# Nanobody variants against a Chloroflexota thioredoxin-like protein

The target is a thioredoxin-like fold domain-containing protein from a Chloroflexota bacterium.

Target sequence: MDMFGDFQCPACGEFARTIEPMFMQRYVDTGKVAFVWHDYTWIGDESVTAAQAARCAGRQGQFWAYHDYLYGHQRGENAGQFSRANLEAFAGVLGLDTTAFNLCMELEPDVSAIRESLNRGLARGVEVTPSFLINGDLKIGAPPINRLAALVDAYLARSPAP

Starting nanobody, numbered sequentially rather than by an antibody scheme: QVKLEESGGGLVQAGGSLRLSCAASGSLGRYNLMGWFRQAPGKEREFVADIESRTGSTYYADSVKGRFTIYRDNYKNTVYLQMNSLKPEDTAVYYCNALEINAKRVYWGQGTQVTVSS

Predicted complex (target, then binder):
Amino acid sequence: MDMFGDFQCPACGEFARTIEPMFMQRYVDTGKVAFVWHDYTWIGDESVTAAQAARCAGRQGQFWAYHDYLYGHQRGENAGQFSRANLEAFAGVLGLDTTAFNLCMELEPDVSAIRESLNRGLARGVEVTPSFLINGDLKIGAPPINRLAALVDAYLARSPAP
Amino acid sequence: QVKLEESGGGLVQAGGSLRLSCAASGSLGRYNLMGWFRQAPGKEREFVADIESRTGSTYYADSVKGRFTIYRDNYKNTVYLQMNSLKPEDTAVYYCNALEINAKRVYWGQGTQVTVSS
């Protein structure tokens, strides 16, 4: 399952806190489904900065820990919560190598990749976050866990495992 | 309602040039990104180029780097795509796209046909 998300998006945050943990346990941790994150940085400049921060954490093997931390600490949109200073402080709280993290944030090595990810989402018809590709079929918004599970189970029953 | 109106498409021989225009309703400052996508018959829609409203920063697909230039005119509320050294592979419908920060909206134009004959 591919997810297009923005770290400032409230609905993405609700998915990450309420639905994603159960989905991970049922389908991803069991090896039934691959879960892939795609940046869709459409809310503002802090979306891009947060996406870069998560990728800087990813360079230390901590992408998902940082991803989850950001969704646990949303406070409005384009309101300073995901300033560079705060994103660097979050890396410290998570026990990352802050010298390496802060240098990565200074260099911004993934800005082109983040822009490409947004443009890929746009090209595929994504117009809102969260959006999902489930076996190539675009689904708009986060369904309740029971509906998501039914969609995924029906797909797994028709096809060989991915 | 936001409207994106594309123009400047047409038929051109390989090696030729065209300039596409995308006129936006309202000020360009309301959009954080504006750009161009294209779709050839039987192919997926693909990114061509974009420009950031605030910085003027441009980004290009690898297939068009060095041949295409995106730029804007804030007085006309228009984004342009200058296409030089055109190839038959550039034949597609070209779509203007805009992202509006405050409305959290994605906008698409109707498309303009570009045909490059060999």
């Amino acid at each position: 399952m591919d997810m297009f998300g923005d770290f400032q998006c409230p609905a993405c945050g609700e998915f990450a806190r309420t639905i994603e943990p159960m989905f991970m346990q049922r389908y991803v941790d069991t090896g039934k489904v691959a879960f892939v994150w795609h940046d869709y940085t459409w809310i503002g400049d802090e979306s891009v900065t947060a996406a870069q921060a998560a990728r800087c954490a990813g360079r230390q093997g901590q992408f998902w820990a940082y991803h989850d931390y950001l969704y646990g600490h949303q406070r409005g949109e384009n309101a300073g919560q995901f300033s560079r200073a705060n994103l660097e402080a979050f890396a410290g709280v998570l026990g990352l190598d802050t010298t390496a993290f802060n240098l990565c944030m200074e260099l911004e090595p993934d800005v082109s990749a983040i822009r490409e990810s947004l443009n890929r989402g746009l090209a595929r018809g994504v117009e809102v976050t969260p959006s999902f590709l489930i076996n190539g079929d675009l689904k708009i918004g986060a369904p309740p866990i029971n509906r998501l599970a039914a969609l995924v189970d029906a797909y797994l029953a028709r096809s060989p495992a991915p | 309602q936001v409207k994106l109106e594309e123009s400047g498409g047409g038929l051109v021989q390989a090696g030729g040039s065209l300039r596409l225009s995308c006129a936006a309703s309202g000020s360009l400052g309301r959009y954080n990104l504006m750009g161009w996508f294209r779709q050839a018959p039987g192919k997926e829609r693909e990114f061509v180029a974009d420009i950031e409203s605030r910085t003027g920063s441009t980004y290009y697909a690898d297939s068009v780097k060095g041949r295409f230039t995106i730029y804007r005119d804030n007085y006309k509320n228009t984004v342009y795509l200058q296409m030089n050294s055109l190839k038959p592979e550039d034949t597609a419908v070209y779509y203007c796209n805009a992202l509006e920060i405050n409305a959290k909206r994605v906008y698409w134009g109707q498309g303009t046909q570009v045909t490059v004959s060999s």

Every structure and outcome here is a computer prediction, not a laboratory measurement.

## The CDR2 and CDR3 contacts

The first variant, with alanine in place of Thr58, histidine in place of Tyr59 and tyrosine in place of Lys104, is predicted to leave binding about unchanged. In CDR2, position 58 still only grazes the target's Arg115, while histidine preserves tyrosine's packing and its hydrogen bond to target Glu116. In CDR3, Tyr104 still lies against target Trp42 and Ile43, trading lysine's salt bridge with Glu77 for a hydrogen bond. The starting nanobody remains the working design.

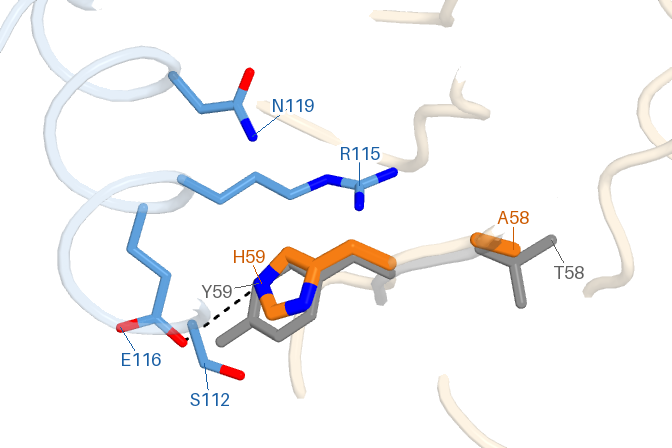
Histidine in place of Tyr59 and alanine in place of Thr58 near Arg115 and Glu116, with old side chains gray, new ones orange and target residues blue. Each close-up shows one of several predicted models, with close polar atoms joined by dashes; the description keeps to bonds found in a majority of the models.

Next come threonine in place of Met34 and isoleucine in place of Val106, and the computed outcome is essentially no change. Position 34, in CDR1, has no stable target contact either way. The larger Ile106 keeps valine's packing on target Trp42, Leu122 and Glu127 and also reaches Tyr40, but binder Trp108 loses its hydrogen bond to Glu127. Neither swap is kept.

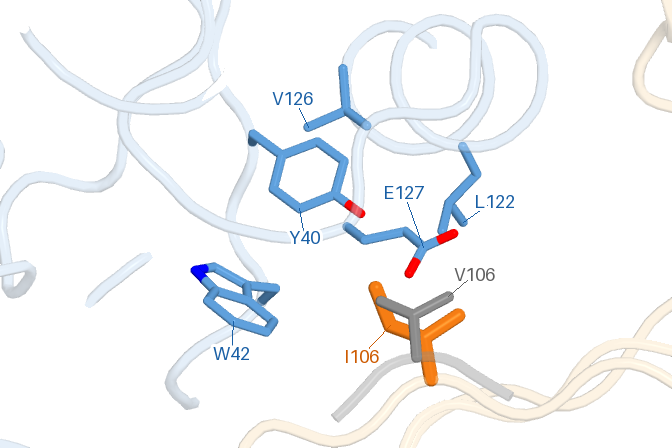
Isoleucine in place of Val106 among target Tyr40, Trp42, Leu122 and Glu127.

Introduced together, glutamine in place of Asp50 and aspartate in place of Lys104 roughly conserve the predicted affinity. Gln50 retains a hydrogen bond to target Asn119, but both original salt bridges, to Arg115 and Glu77, disappear, as do binder Ser57's hydrogen bonds to Arg115. The contacts do not explain this tolerance, and the working design stands.

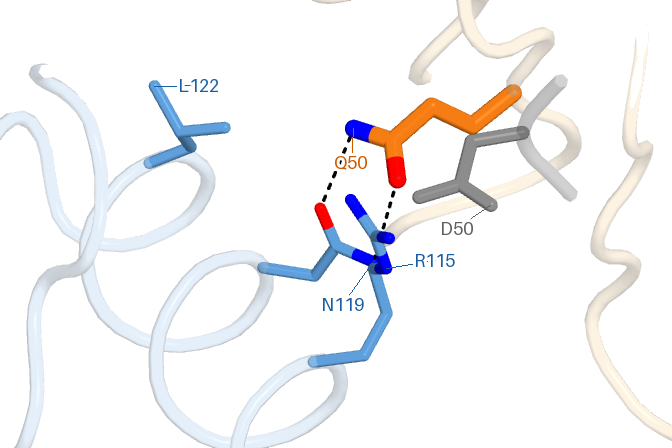
Glutamine in place of Asp50 beside target Arg115 and Asn119.

Swap in isoleucine in place of Arg54 and alanine in place of Ser57, and the nanobody ends up a weaker binder in the model. Nonpolar side chains cannot sustain Arg54's salt bridge with target Asp45 or Ser57's side-chain hydrogen bond to Arg115. Since the previous variant tolerates losing Ser57's bonds, the salt bridge may matter more, though neither swap is tested alone.

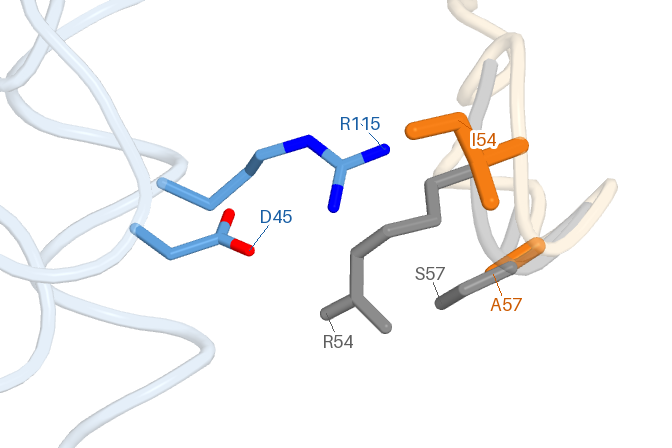
Isoleucine in place of Arg54 and alanine in place of Ser57, with target Asp45 and Arg115.

## Around the target's Leu122 and Trp42

Phenylalanine in place of Asn97, together with leucine in place of Lys104, appears to impair predicted binding severely. No reliable pose emerges, so there are no new contacts to read. Originally, Asn97 just brushes target Leu122, while Lys104 spans Trp42, Ile43 and Glu77. Position 104 has already accepted two very different residues, which casts suspicion on the bulky ring at 97.

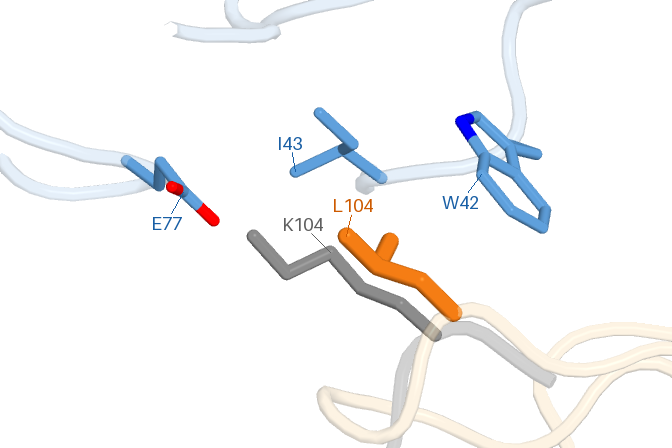
Leucine in place of Lys104, with target Trp42, Ile43 and Glu77.

What glutamate in place of Asp50 and glycine in place of Leu99 produce is much weaker computed binding. Glycine has no side chain to replace leucine's packing on target Leu118 and Leu122. Glu50 still bonds to Asn119 but forms no salt bridge with Arg115, and the whole pose shifts. Glutamine gives up that bridge without evident cost, so lost hydrophobic packing is the likelier cause.

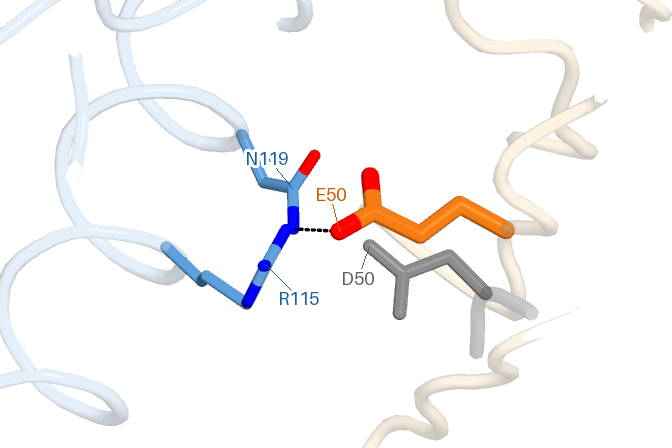
Glutamate in place of Asp50 near target Arg115 and Asn119.

Tryptophan in place of Leu99 is predicted to weaken binding sharply. This single swap leaves the nanobody without a dependable pose. Leucine fits against target Leu118 and Leu122, where a rigid double ring is probably too large. Taken with the glycine variant, this suggests that size matters here as well as hydrophobicity.

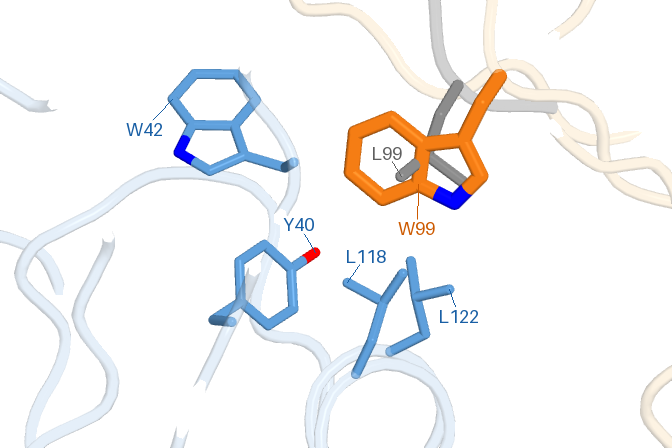
Tryptophan in place of Leu99, with target Tyr40, Trp42, Leu118 and Leu122.

## CDR1 and the neighboring loops

One change is made to the binder, threonine in place of Met34, and the modelled outcome is no appreciable change. Neither side chain engages the target consistently. The working design is still the starting sequence.

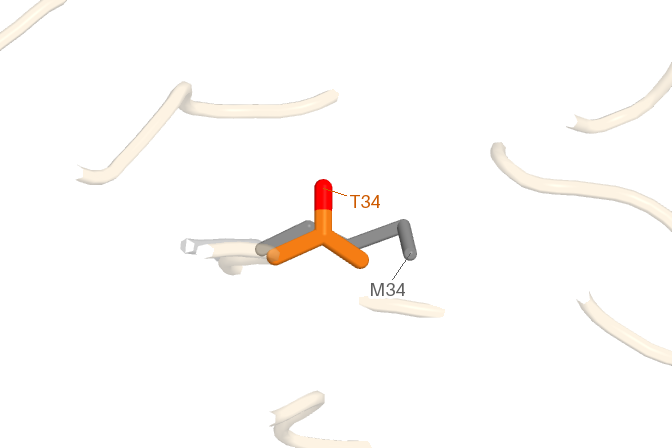
Threonine in place of Met34, with no target residue near enough to draw.

Aspartate in place of Glu52 and isoleucine in place of Val106 give an improved predicted affinity. The shorter Asp52 gives up glutamate's packing and salt bridge with target Arg115, while Ile106 again reaches Tyr40. Elsewhere, binder Asn102 gains a hydrogen bond to the backbone of target Asp45 and packs against Asn78. Ile106 brings no gain in its earlier pairing, so credit stays with the combination, which becomes the working design.

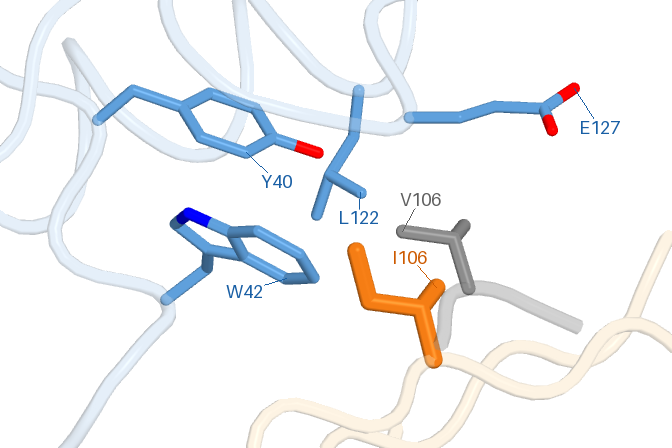
Isoleucine in place of Val106 beside target Tyr40, Trp42, Leu122 and Glu127.

With tyrosine in place of Asn32, histidine in place of Asp50 and valine in place of Lys104, the nanobody ends up a weaker binder by prediction. Unlike asparagine, Tyr32 reaches the target, packing on Trp42 and Gly44 and hydrogen bonding to Asp45 and Arg115. However, His50 loses the Arg115 salt bridge, Val104 loses lysine's contacts, and binder Asp52 sits near the like-charged target Asp45. The new contacts apparently fail to offset these changes.

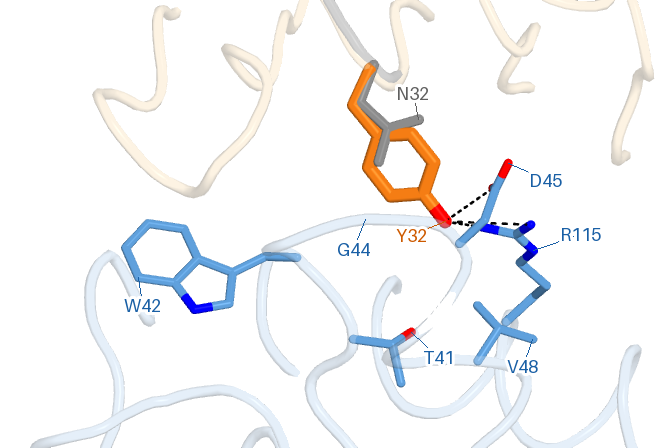
Tyrosine in place of Asn32 near target Trp42, Gly44, Asp45 and Arg115, with the old binder laid onto the new pose.

## Facing the target's Arg115

Lysine in place of Asp50, arginine in place of Asp52 and leucine in place of Ser57 appear, in the model, to impair binding greatly. No trustworthy pose is found. Two acids and a hydroxyl near target Arg115 become two positive charges and a hydrocarbon, so charge repulsion is a plausible explanation.

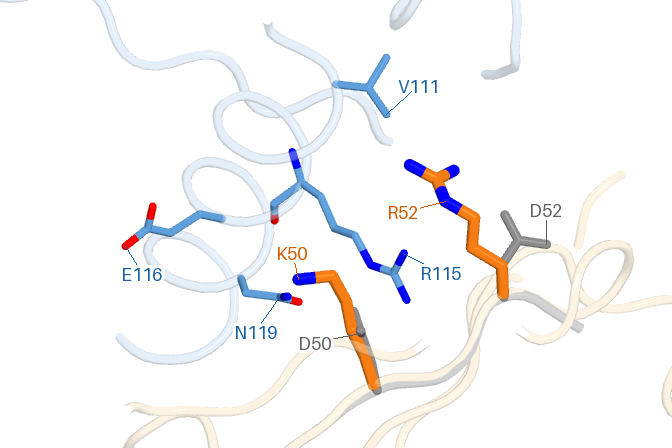
Lysine in place of Asp50 and arginine in place of Asp52 near target Arg115 and Asn119, with the variant laid onto the earlier pose.

What arginine in place of Ser57 and isoleucine in place of Asn102 produce is weaker predicted binding. Arg57 keeps the backbone hydrogen bond to target Arg115 but loses serine's side-chain bond and brings a like charge nearby. Ile102 loses asparagine's contacts with target Asp45 and Asn78. Either swap could be responsible, and the working design is unchanged.

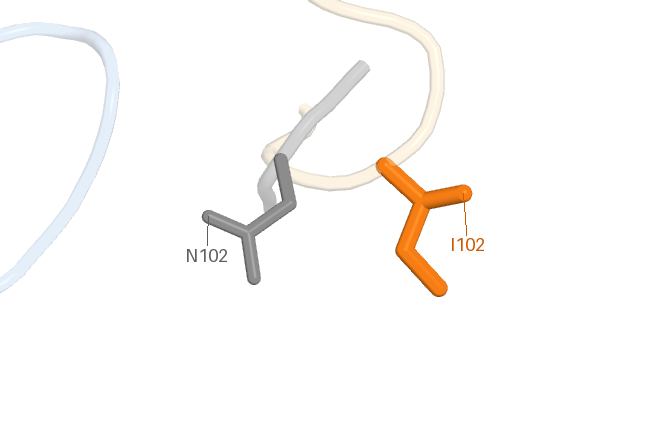
Isoleucine in place of Asn102, with the old binder laid onto the new pose and no target residue near enough to draw.

## Loop edges and the helical face

Serine in place of Arg30 is predicted to strengthen binding. Neither residue has a lasting target contact, so the effect is presumably indirect, perhaps through how the loops settle. Binder Tyr31 gains a hydrogen bond to target Asp45, and Ile101 packs on Trp42. Binder Asn102 exchanges its Asp45 bond and Asn78 packing for a backbone-to-backbone bond with Trp42. Ser30 joins the working design.

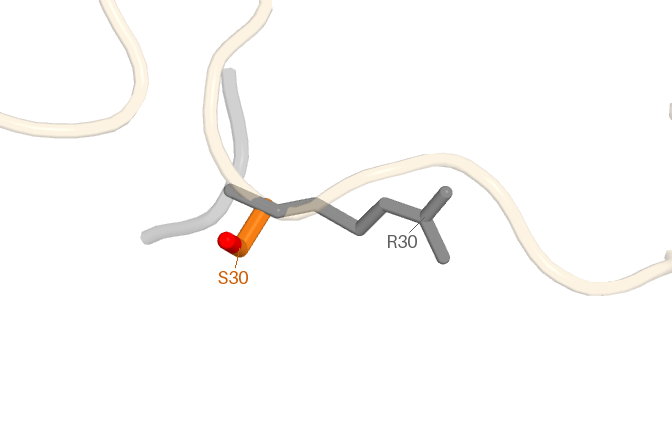
Serine in place of Arg30, with no target residue near enough to draw.

Three changes follow: threonine in place of Met34, glutamate in place of Asp52 and glycine in place of Asn102. The computed outcome is an improvement. Thr34 stays out of contact, and the restored Glu52 only skims target Arg115. Gly102 loses a hydrogen bond to target Asn78 but keeps both backbone bonds to Trp42 and Ile43, while binder Tyr31 adds packing on Gly44. Glycine's flexibility may suit this backbone pairing, although no swap can claim sole credit. All three are carried forward.

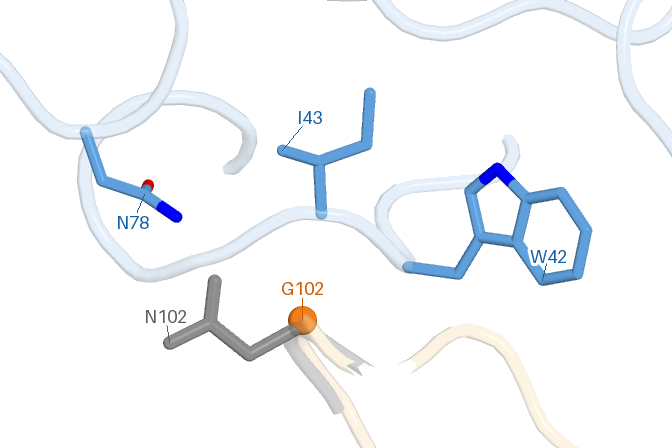
Glycine in place of Asn102 beside target Trp42, Ile43 and Asn78.

Tyrosine in place of Asp50 and phenylalanine in place of Asn97 give a badly compromised predicted affinity. Tyr50 bonds to and packs on target Asn119 but cannot form the Arg115 salt bridge. Phe97 loses asparagine's slight touch on Leu122, and binder Tyr31 loses its packing on target Gly44 and Asp45. Both variants containing Phe97 fare very poorly, though it is never tested alone.

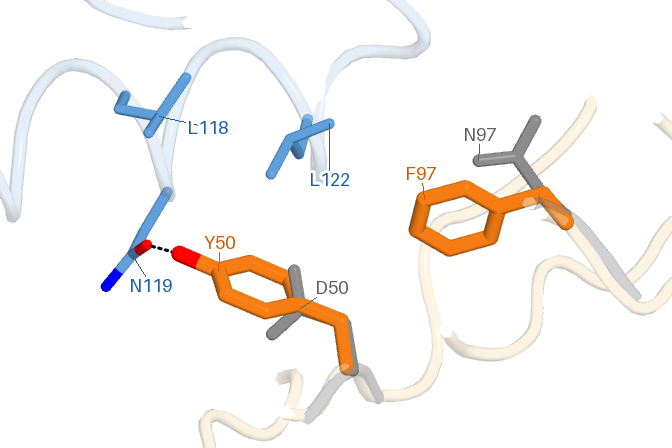
Tyrosine in place of Asp50 and phenylalanine in place of Asn97 near target Leu118, Asn119 and Leu122, with the old binder laid onto the new pose.

## What the target favors

The best design overall carries Ser30, Thr34, Gly102 and Ile106, with Glu52 back as it began. Its interface is confidently modelled, and it is predicted to bind far better than the starting nanobody.

Final sequence: QVKLEESGGGLVQAGGSLRLSCAASGSLGSYNLTGWFRQAPGKEREFVADIESRTGSTYYADSVKGRFTIYRDNYKNTVYLQMNSLKPEDTAVYYCNALEIGAKRIYWGQGTQVTVSS

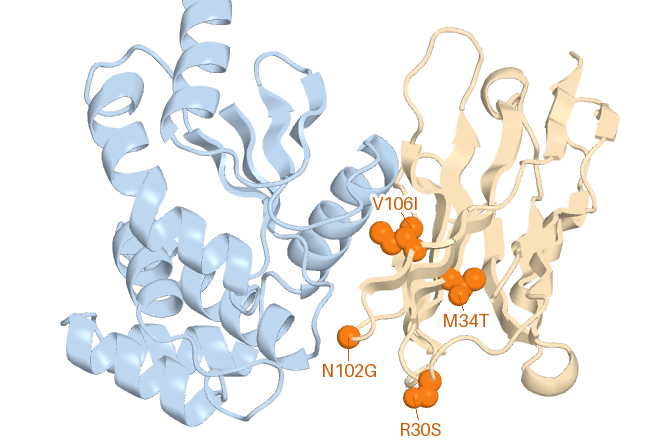
The final complex, with the target pale blue, the binder pale orange and side chains that differ from the start as orange spheres.

The predictions favor hydrophobic cover for the target's Trp42, Leu118 and Leu122, with leucine at binder position 99 and isoleucine or valine at 106. The binder's framework residues Phe37, Phe47 and Trp108, never varied here, extend that cover over target Asn119, Leu122 and Ala123.

Around this patch, they favor polar partners. Binder Asp50 and Ser57 meet target Arg115, binder Arg54 and Tyr31 meet Asp45, and binder Lys104 meets Glu77, although some swaps at 50 and 104 are tolerated. They also favor serine over arginine at 30, and accept glycine at 102, whose backbone pairs with the target's Trp42 and Ile43.

The predictions argue most directly against tryptophan at 99. On the evidence of combined swaps, they also disfavor glycine at 99, phenylalanine at 97, nonpolar residues at both 54 and 57, and positive charges facing the target's Arg115.